# Side-chain swaps in an antibody Fv against a Burkholderiaceae t-SNARE coiled-coil homology domain-containing protein

A helical arginine, met by both antibody chains in the starting model, marks the binding site on this t-SNARE coiled-coil homology domain-containing protein from Burkholderiaceae.

Target sequence, possibly a single domain: MGTAIADQDEQIDKIAHDTGAPADLVRVQYQETMRALSADASVHDYLSLFVTRRVLAAFRPRRAPQR

Starting Fv: VH: EVQLVESGGGLVQPGGSLRLSCAASGFTFSSSVMNWVRQAPGKGLEWVGEIEGSKDGYTTHYAESVKGRFTISRDDSKNSLYLQMNSLKTEDTAVYYCARWLLPKPSRRRRGENKSPWGQGTTVTVSS VL: DIVMTQTPLSLSVTPGQPASISCKSSQGLLLAYGKIMLNWVLQKPGQSPQRLIYEASNRDSGVPDRFSGSGSGTDFTLKISRVEAEDVGVYYCMQSYLGPTFGQGTKLEIK

All structures, and all effects of swaps on binding, are computed rather than measured. Numbering is sequential along each chain. Antibody residues are labelled heavy or light, and unlabelled residues, such as that arginine, Arg53, belong to the target. Each design is compared with the template, the best sequence so far.

## 1. Heavy p.Leu102Asp + heavy p.Leu103Ile + light p.Ser96Ala

Heavy Leu102 in CDR-H3 rests against Tyr46, Leu49 and Phe50, heavy Leu103 grazes Tyr46, and light Ser96 makes a backbone hydrogen bond to Arg53. Together, the swaps are expected to reduce affinity. No reliable complex emerges, plausibly because aspartate brings a charge into a hydrophobic patch.

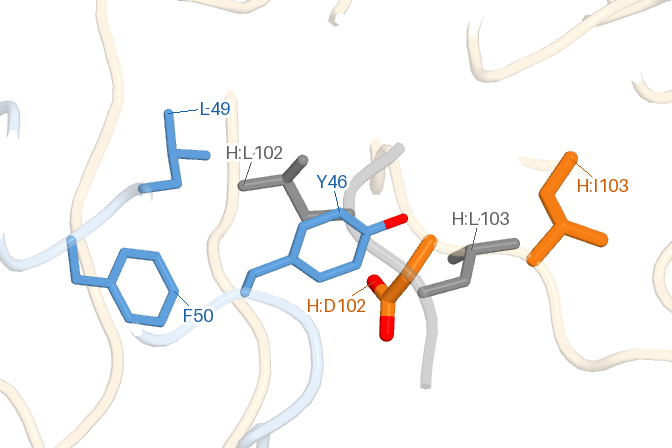
Heavy p.Leu102Asp + p.Leu103Ile are overlaid on the template's pose near Tyr46, Leu49 and Phe50, with old side chains gray, new ones orange and target residues blue. In every panel, a dashed line is a polar contact in that particular model; only those that persist from model to model count as bonds in the text.

## 2. Heavy p.Lys55Asp + light p.Tyr97Ser

Heavy Lys55 lies against the loop of Asp40, Ala41 and Ser42. Light Tyr97 hydrogen-bonds to Gln11, contacts Lys14 and forms a backbone bond to Arg53. Reduced affinity is expected, and the binding geometry is uncertain. Aspartate may repel Asp40, while serine probably lacks the reach of tyrosine.

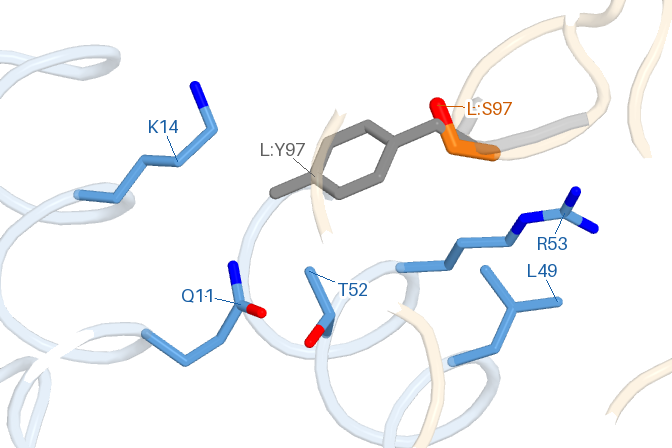
Light p.Tyr97Ser is overlaid on the template's pose beside Gln11, Lys14 and Arg53.

## 3. Heavy p.Leu102Gly + light p.Ala32Ile

Heavy Leu102 covers the hydrophobic patch, and light Ala32 in CDR-L1 touches Asp7. This pair is expected to reduce affinity. The new contacts are unresolved, but glycine could leave a cavity, and isoleucine could crowd Asp7.

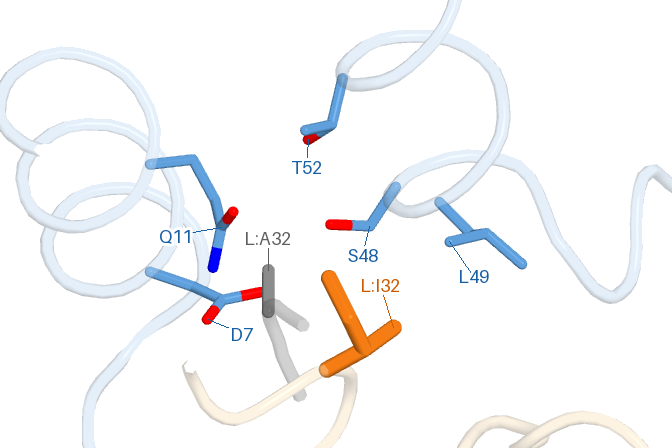
Light p.Ala32Ile appears with Asp7, Gln11 and Ser48.

## 4. Light p.Gly28Asp + p.Met37Gln + p.Leu98Ser

Light Gly28 skims Lys14, light Met37 contacts Tyr46 and Leu49, and light Leu98 meets Leu56 while making a backbone bond to Arg53. The combination is expected to reduce affinity. The Fv cannot be placed reliably, perhaps because glutamine and serine offer less nonpolar surface without a compensating interaction.

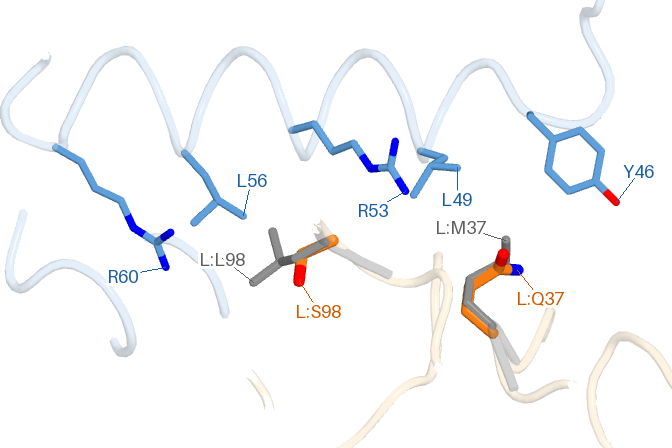
Light p.Leu98Ser + p.Met37Gln are overlaid on the template's pose near Tyr46, Leu49, Arg53 and Leu56.

## 5. Heavy p.Glu52Met + heavy p.Asp56Lys + light p.Leu31Asn

In CDR-H2, heavy Glu52 brushes Phe50 and Arg54, while heavy Asp56 contacts Phe50 and has a backbone bond to Arg54. Light Leu31 sits on Leu49 and Thr52. The prediction is reduced affinity, with no dependable pose. Losing acidic groups near Arg54 may contribute, as may losing leucine's packing.

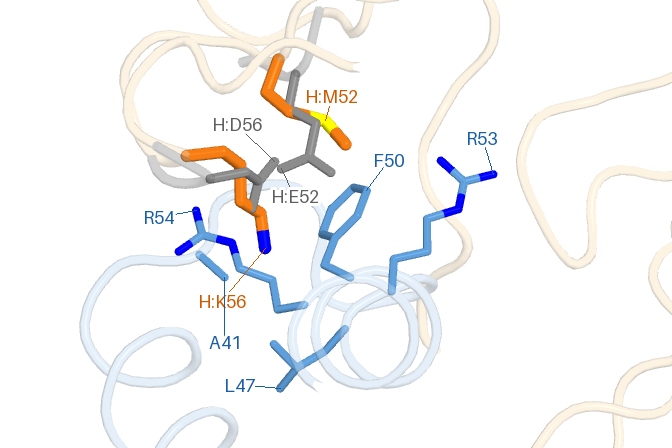
Heavy p.Asp56Lys + p.Glu52Met are overlaid on the template's pose near Phe50 and Arg54.

## 6. Heavy p.Lys55Thr + light p.Tyr97Trp

Heavy Lys55 borders the Asp40 loop, and light Tyr97 links Gln11, Lys14 and Arg53. These swaps are expected to reduce affinity, and they leave the interface undefined. Tryptophan, like serine, probably cannot put a hydroxyl where tyrosine does, although the shorter threonine may also matter.

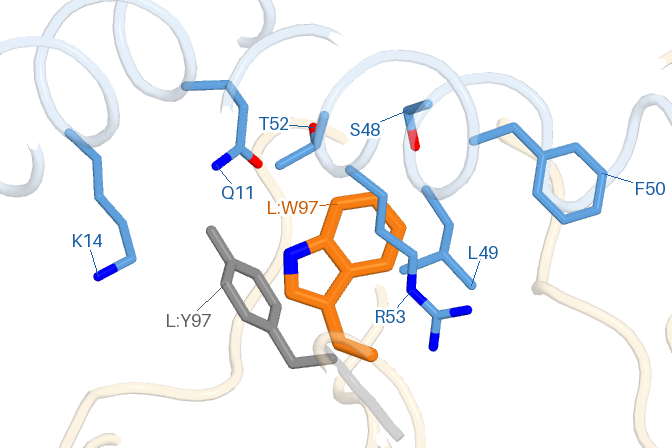
Light p.Tyr97Trp is overlaid on the template's pose beside Gln11, Lys14 and Arg53.

## 7. Heavy p.Thr59Lys + light p.Gln27Tyr + light p.Ser96Tyr

Heavy Thr59 hydrogen-bonds to Arg54, light Gln27 only just reaches Lys14 and Asp18, and light Ser96 has its backbone bond to Arg53. The set is expected to enhance affinity, and all three swaps enter the template.

Light Tyr27 lies against Lys14 and Asp18, hydrogen-bonding to the latter, and light Tyr96 keeps the backbone bond. Heavy Lys59 packs against Arg54 despite their like charges. Added packing may outweigh that repulsion, but no single swap can be credited.

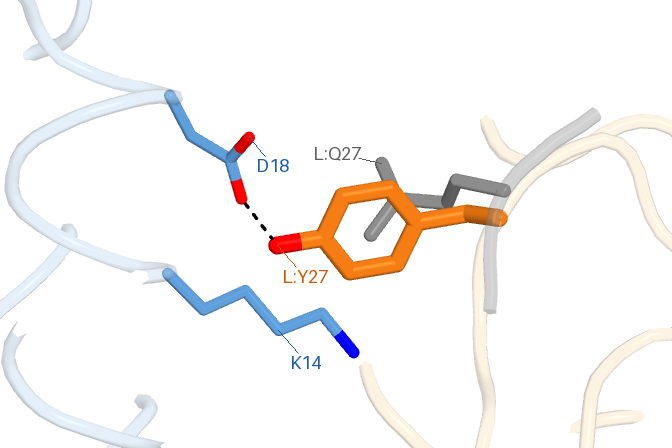
Light p.Gln27Tyr appears with Lys14 and Asp18.

## 8. Heavy p.Asp56Glu + p.Lys105Leu

In the new template, heavy Asp56 hydrogen-bonds to His44. Heavy Lys105 runs along Ser42 to Asp45, pairing backbones with Val43. Replacing them is expected to reduce affinity. No trustworthy pose results; leucine may suit this largely polar loop poorly, and the longer glutamate may misplace its carboxylate.

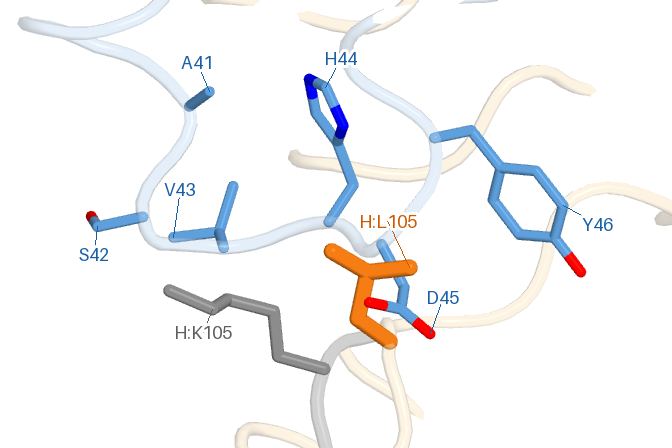
Heavy p.Lys105Leu is overlaid on the template's pose along Ser42, Val43, His44 and Asp45.

## 9. Heavy p.Ser31Phe + p.Lys105Arg

Heavy Ser31 touches Val43, in the loop that heavy Lys105 follows. A large reduction in affinity is expected, and the complex is poorly defined. Since arginine preserves the charge, extra bulk at either position is a plausible cause.

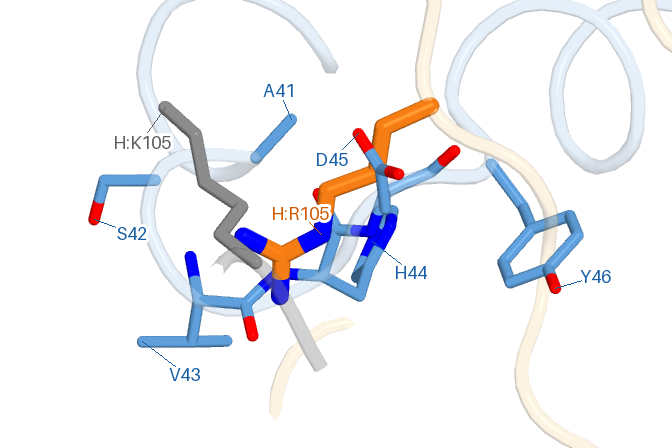
Heavy p.Lys105Arg is overlaid on the template's pose near Val43, His44 and Asp45.

## 10. Light p.Tyr33Asp + p.Leu98Asp

Light Tyr33 contacts Ala4 and Ser48, hydrogen-bonds to Gln8 and has a backbone bond to Asp7. Light Leu98 has one to Arg53. The pair is expected to enhance affinity greatly, and both swaps carry forward.

Light Asp98 forms a salt bridge with Arg60 and rests on Leu56. Light Asp33 retains only the Ser48 contact, while light Ala32 gains one with Gln8. The salt bridge is a likely contributor, although neither swap is tested alone.

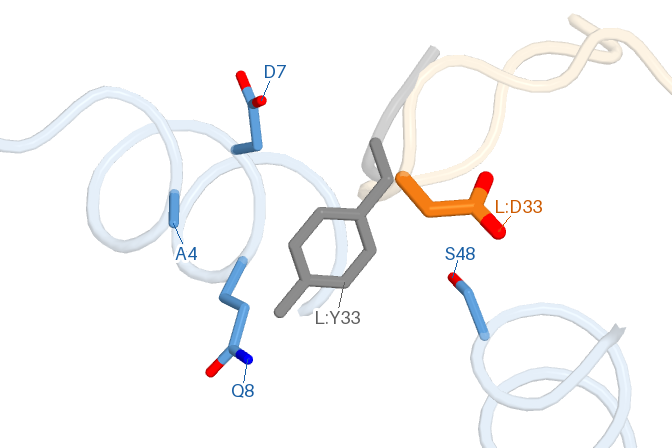
Light p.Tyr33Asp appears with Ala4, Asp7, Gln8 and Ser48.

## 11. Heavy p.Ser31Gly + p.Leu103Lys

Heavy Ser31 now lacks a persistent contact, and heavy Leu103 makes a backbone bond to Tyr46. Expected affinity is essentially unchanged, so the template stays. Heavy Lys103 leans on Tyr46, heavy Lys105 shifts from Asp45 to His44, and heavy Arg108 loses a salt bridge with Asp45. This edge seems to tolerate some rearrangement.

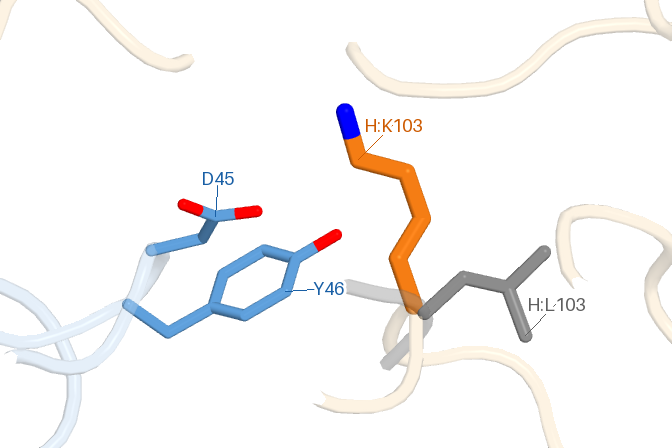
Heavy p.Leu103Lys appears with Asp45 and Tyr46.

## 12. Heavy p.Val33Met + light p.Tyr96Asp

Heavy Val33 contacts Phe50, and light Tyr96 holds Arg53 by a backbone bond. The swaps are expected to roughly preserve affinity and are not kept. Light Asp96 adds a salt bridge to Arg53, and light Met37 gains contact with Tyr46. Heavy Met33 still meets Phe50, but heavy Leu102 no longer does, so gains and losses may cancel.

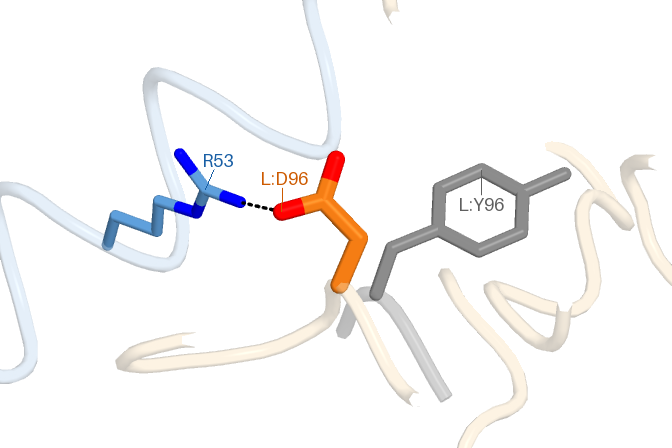
Light p.Tyr96Asp appears with Arg53.

## 13. Light p.Tyr27Gln + p.Gly99Phe

Light Tyr27 engages Lys14 and Asp18, whereas light Gly99 has no stable partner. This design is expected to enhance affinity and becomes the template.

Light Phe99 lies against Arg60, the restored light Gln27 hydrogen-bonds to Lys14, and light Tyr97 also gains contact with Lys14. Asp45 loses its packing with heavy Lys105 and its salt bridge with heavy Arg108. Aromatic rings pair well with arginine, which may explain the net gain. Tyrosine at light 27 appears dispensable here.

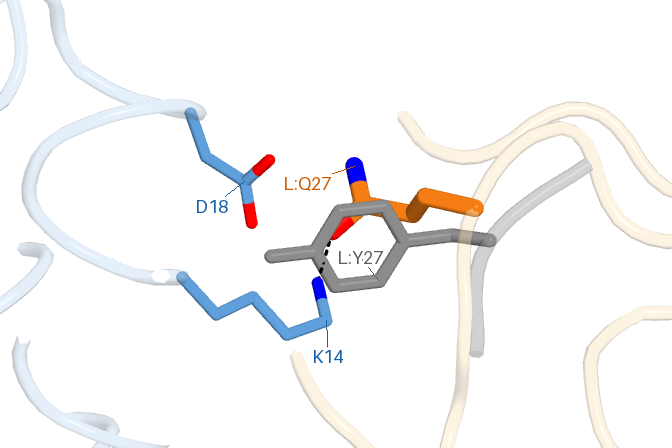
Light p.Tyr27Gln appears with Lys14 and Asp18.

## 14. Light p.Leu30Asn + p.Phe99Glu

Light Leu30 grazes Gln11, and light Phe99 covers Arg60. The changes are expected to reduce affinity. Light Glu99 forms a salt bridge with Arg60 and the heavy chain gains some packing, yet heavy Leu102 leaves Phe50 and light Lys35 loses its bond to the Asp45 backbone. With light Asp98 already pairing with Arg60, another acid may be worth less than a ring.

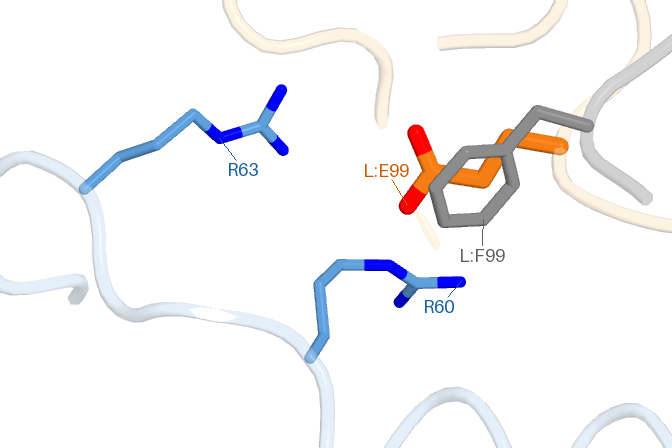
Light p.Phe99Glu appears with Arg60 and Arg63.

## 15. Heavy p.Lys55Arg + heavy p.Leu103Phe + light p.Asp33Glu

Heavy Lys55 touches Ser42, heavy Leu103 has its backbone bond to Tyr46, and light Asp33 meets Ser48. Sharply reduced affinity is expected.

Heavy Arg55 hydrogen-bonds to Ser42, and light Glu33 to Thr3 and Ser48. However, heavy Phe103 only skims Tyr46, light Gln27 releases Lys14, light Leu31 leaves Ser48, and light Tyr97 loses its backbone bond to Arg53. The larger side chains may push the interface out of register.

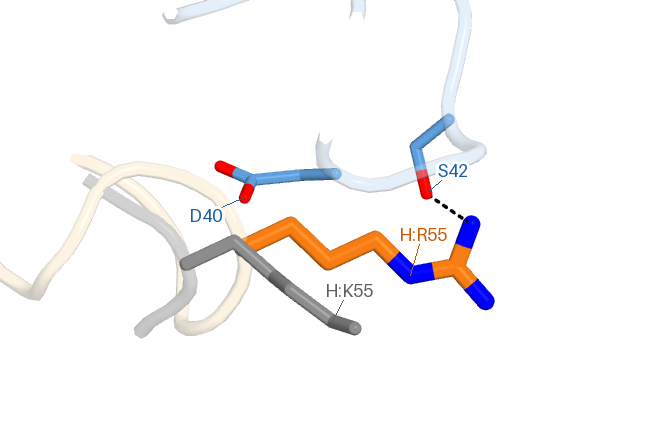
Heavy p.Lys55Arg appears with Asp40 and Ser42.

## 16. Heavy p.Leu102Val + light p.Met37Glu + light p.Glu55Asp

Heavy Leu102 spans Tyr46, Leu49 and Phe50, light Met37 contacts Leu49, and light Glu55 brushes Tyr46. These swaps are expected to reduce affinity greatly. No credible pose is found. Valine may be too short for the patch, and glutamate would place a charge beside Leu49.

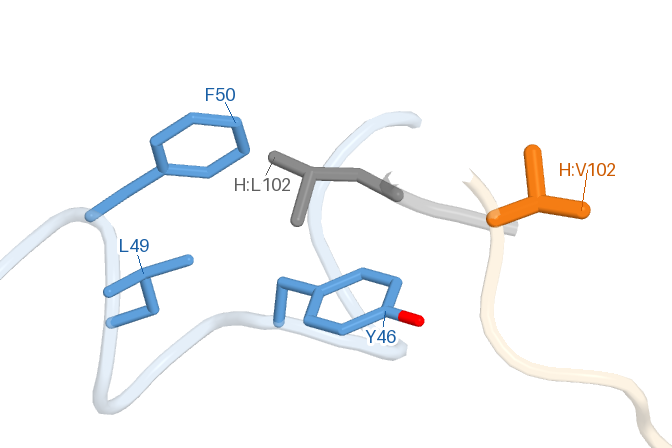
Heavy p.Leu102Val is overlaid on the template's pose near Tyr46, Leu49 and Phe50.

## 17. Heavy p.Leu102Val + light p.Leu31Asn + light p.Asp98Gln

Heavy Leu102 occupies the same patch, light Leu31 contacts Ser48, Leu49 and Thr52, and light Asp98 engages Arg53, Leu56 and Arg60. Affinity is expected to fall steeply. The new interface is unresolved, but the swaps probably thin the hydrophobic packing, and neutral glutamine cannot form the Arg60 salt bridge.

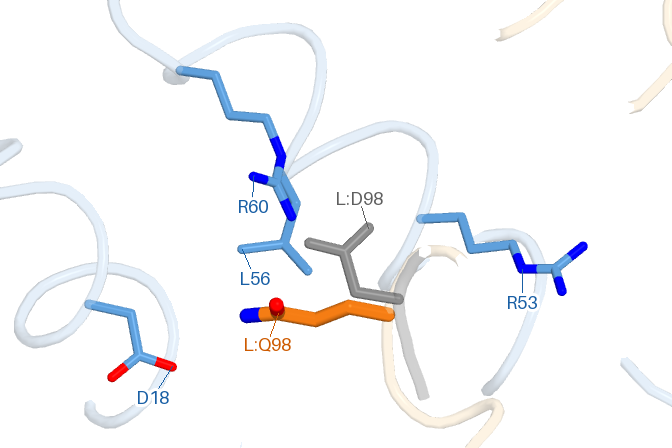
Light p.Asp98Gln appears with Arg53, Leu56 and Arg60.

## The resulting Fv and the target's preferences

Design 13 ranks best overall: VH: EVQLVESGGGLVQPGGSLRLSCAASGFTFSSSVMNWVRQAPGKGLEWVGEIEGSKDGYKTHYAESVKGRFTISRDDSKNSLYLQMNSLKTEDTAVYYCARWLLPKPSRRRRGENKSPWGQGTTVTVSS VL: DIVMTQTPLSLSVTPGQPASISCKSSQGLLLADGKIMLNWVLQKPGQSPQRLIYEASNRDSGVPDRFSGSGSGTDFTLKISRVEAEDVGVYYCMQYYDFPTFGQGTKLEIK

It differs from the start by heavy p.Thr59Lys + light p.Tyr33Asp + light p.Ser96Tyr + light p.Leu98Asp + light p.Gly99Phe. Together these are expected to enhance affinity greatly, and the interface is modelled with confidence.

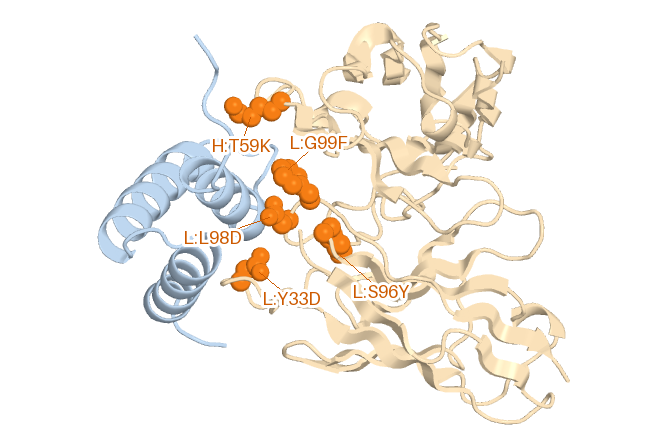
The whole complex shows the target in pale blue and the Fv in pale orange, with side chains that differ from the start as orange spheres.

Because every design combines swaps, preferences at single positions remain inferences. The predictions favor nonpolar cover for Tyr46, Leu49 and Phe50, supplied by heavy Leu102, light Leu31 and light Met37, with valine or methionine at heavy 33.

Around the arginines, they favor well-placed acids and rings. Heavy Glu50 pairs with Arg53, heavy Glu52 with Arg54, and light Asp98 with Arg60, which light Phe99 also covers. Light 96 to 98 hold Arg53 through backbone bonds, while tyrosine at light 97 reaches across to Gln11 and Lys14.

The predictions disfavor designs that put short or charged side chains on the hydrophobic patch, replace light Tyr97 or heavy Lys55, or add bulk along the loop from Asp40 to Asp45. An extra salt bridge or hydrogen bond brings no expected gain in these designs when central packing or a backbone bond to Arg53 is lost with it.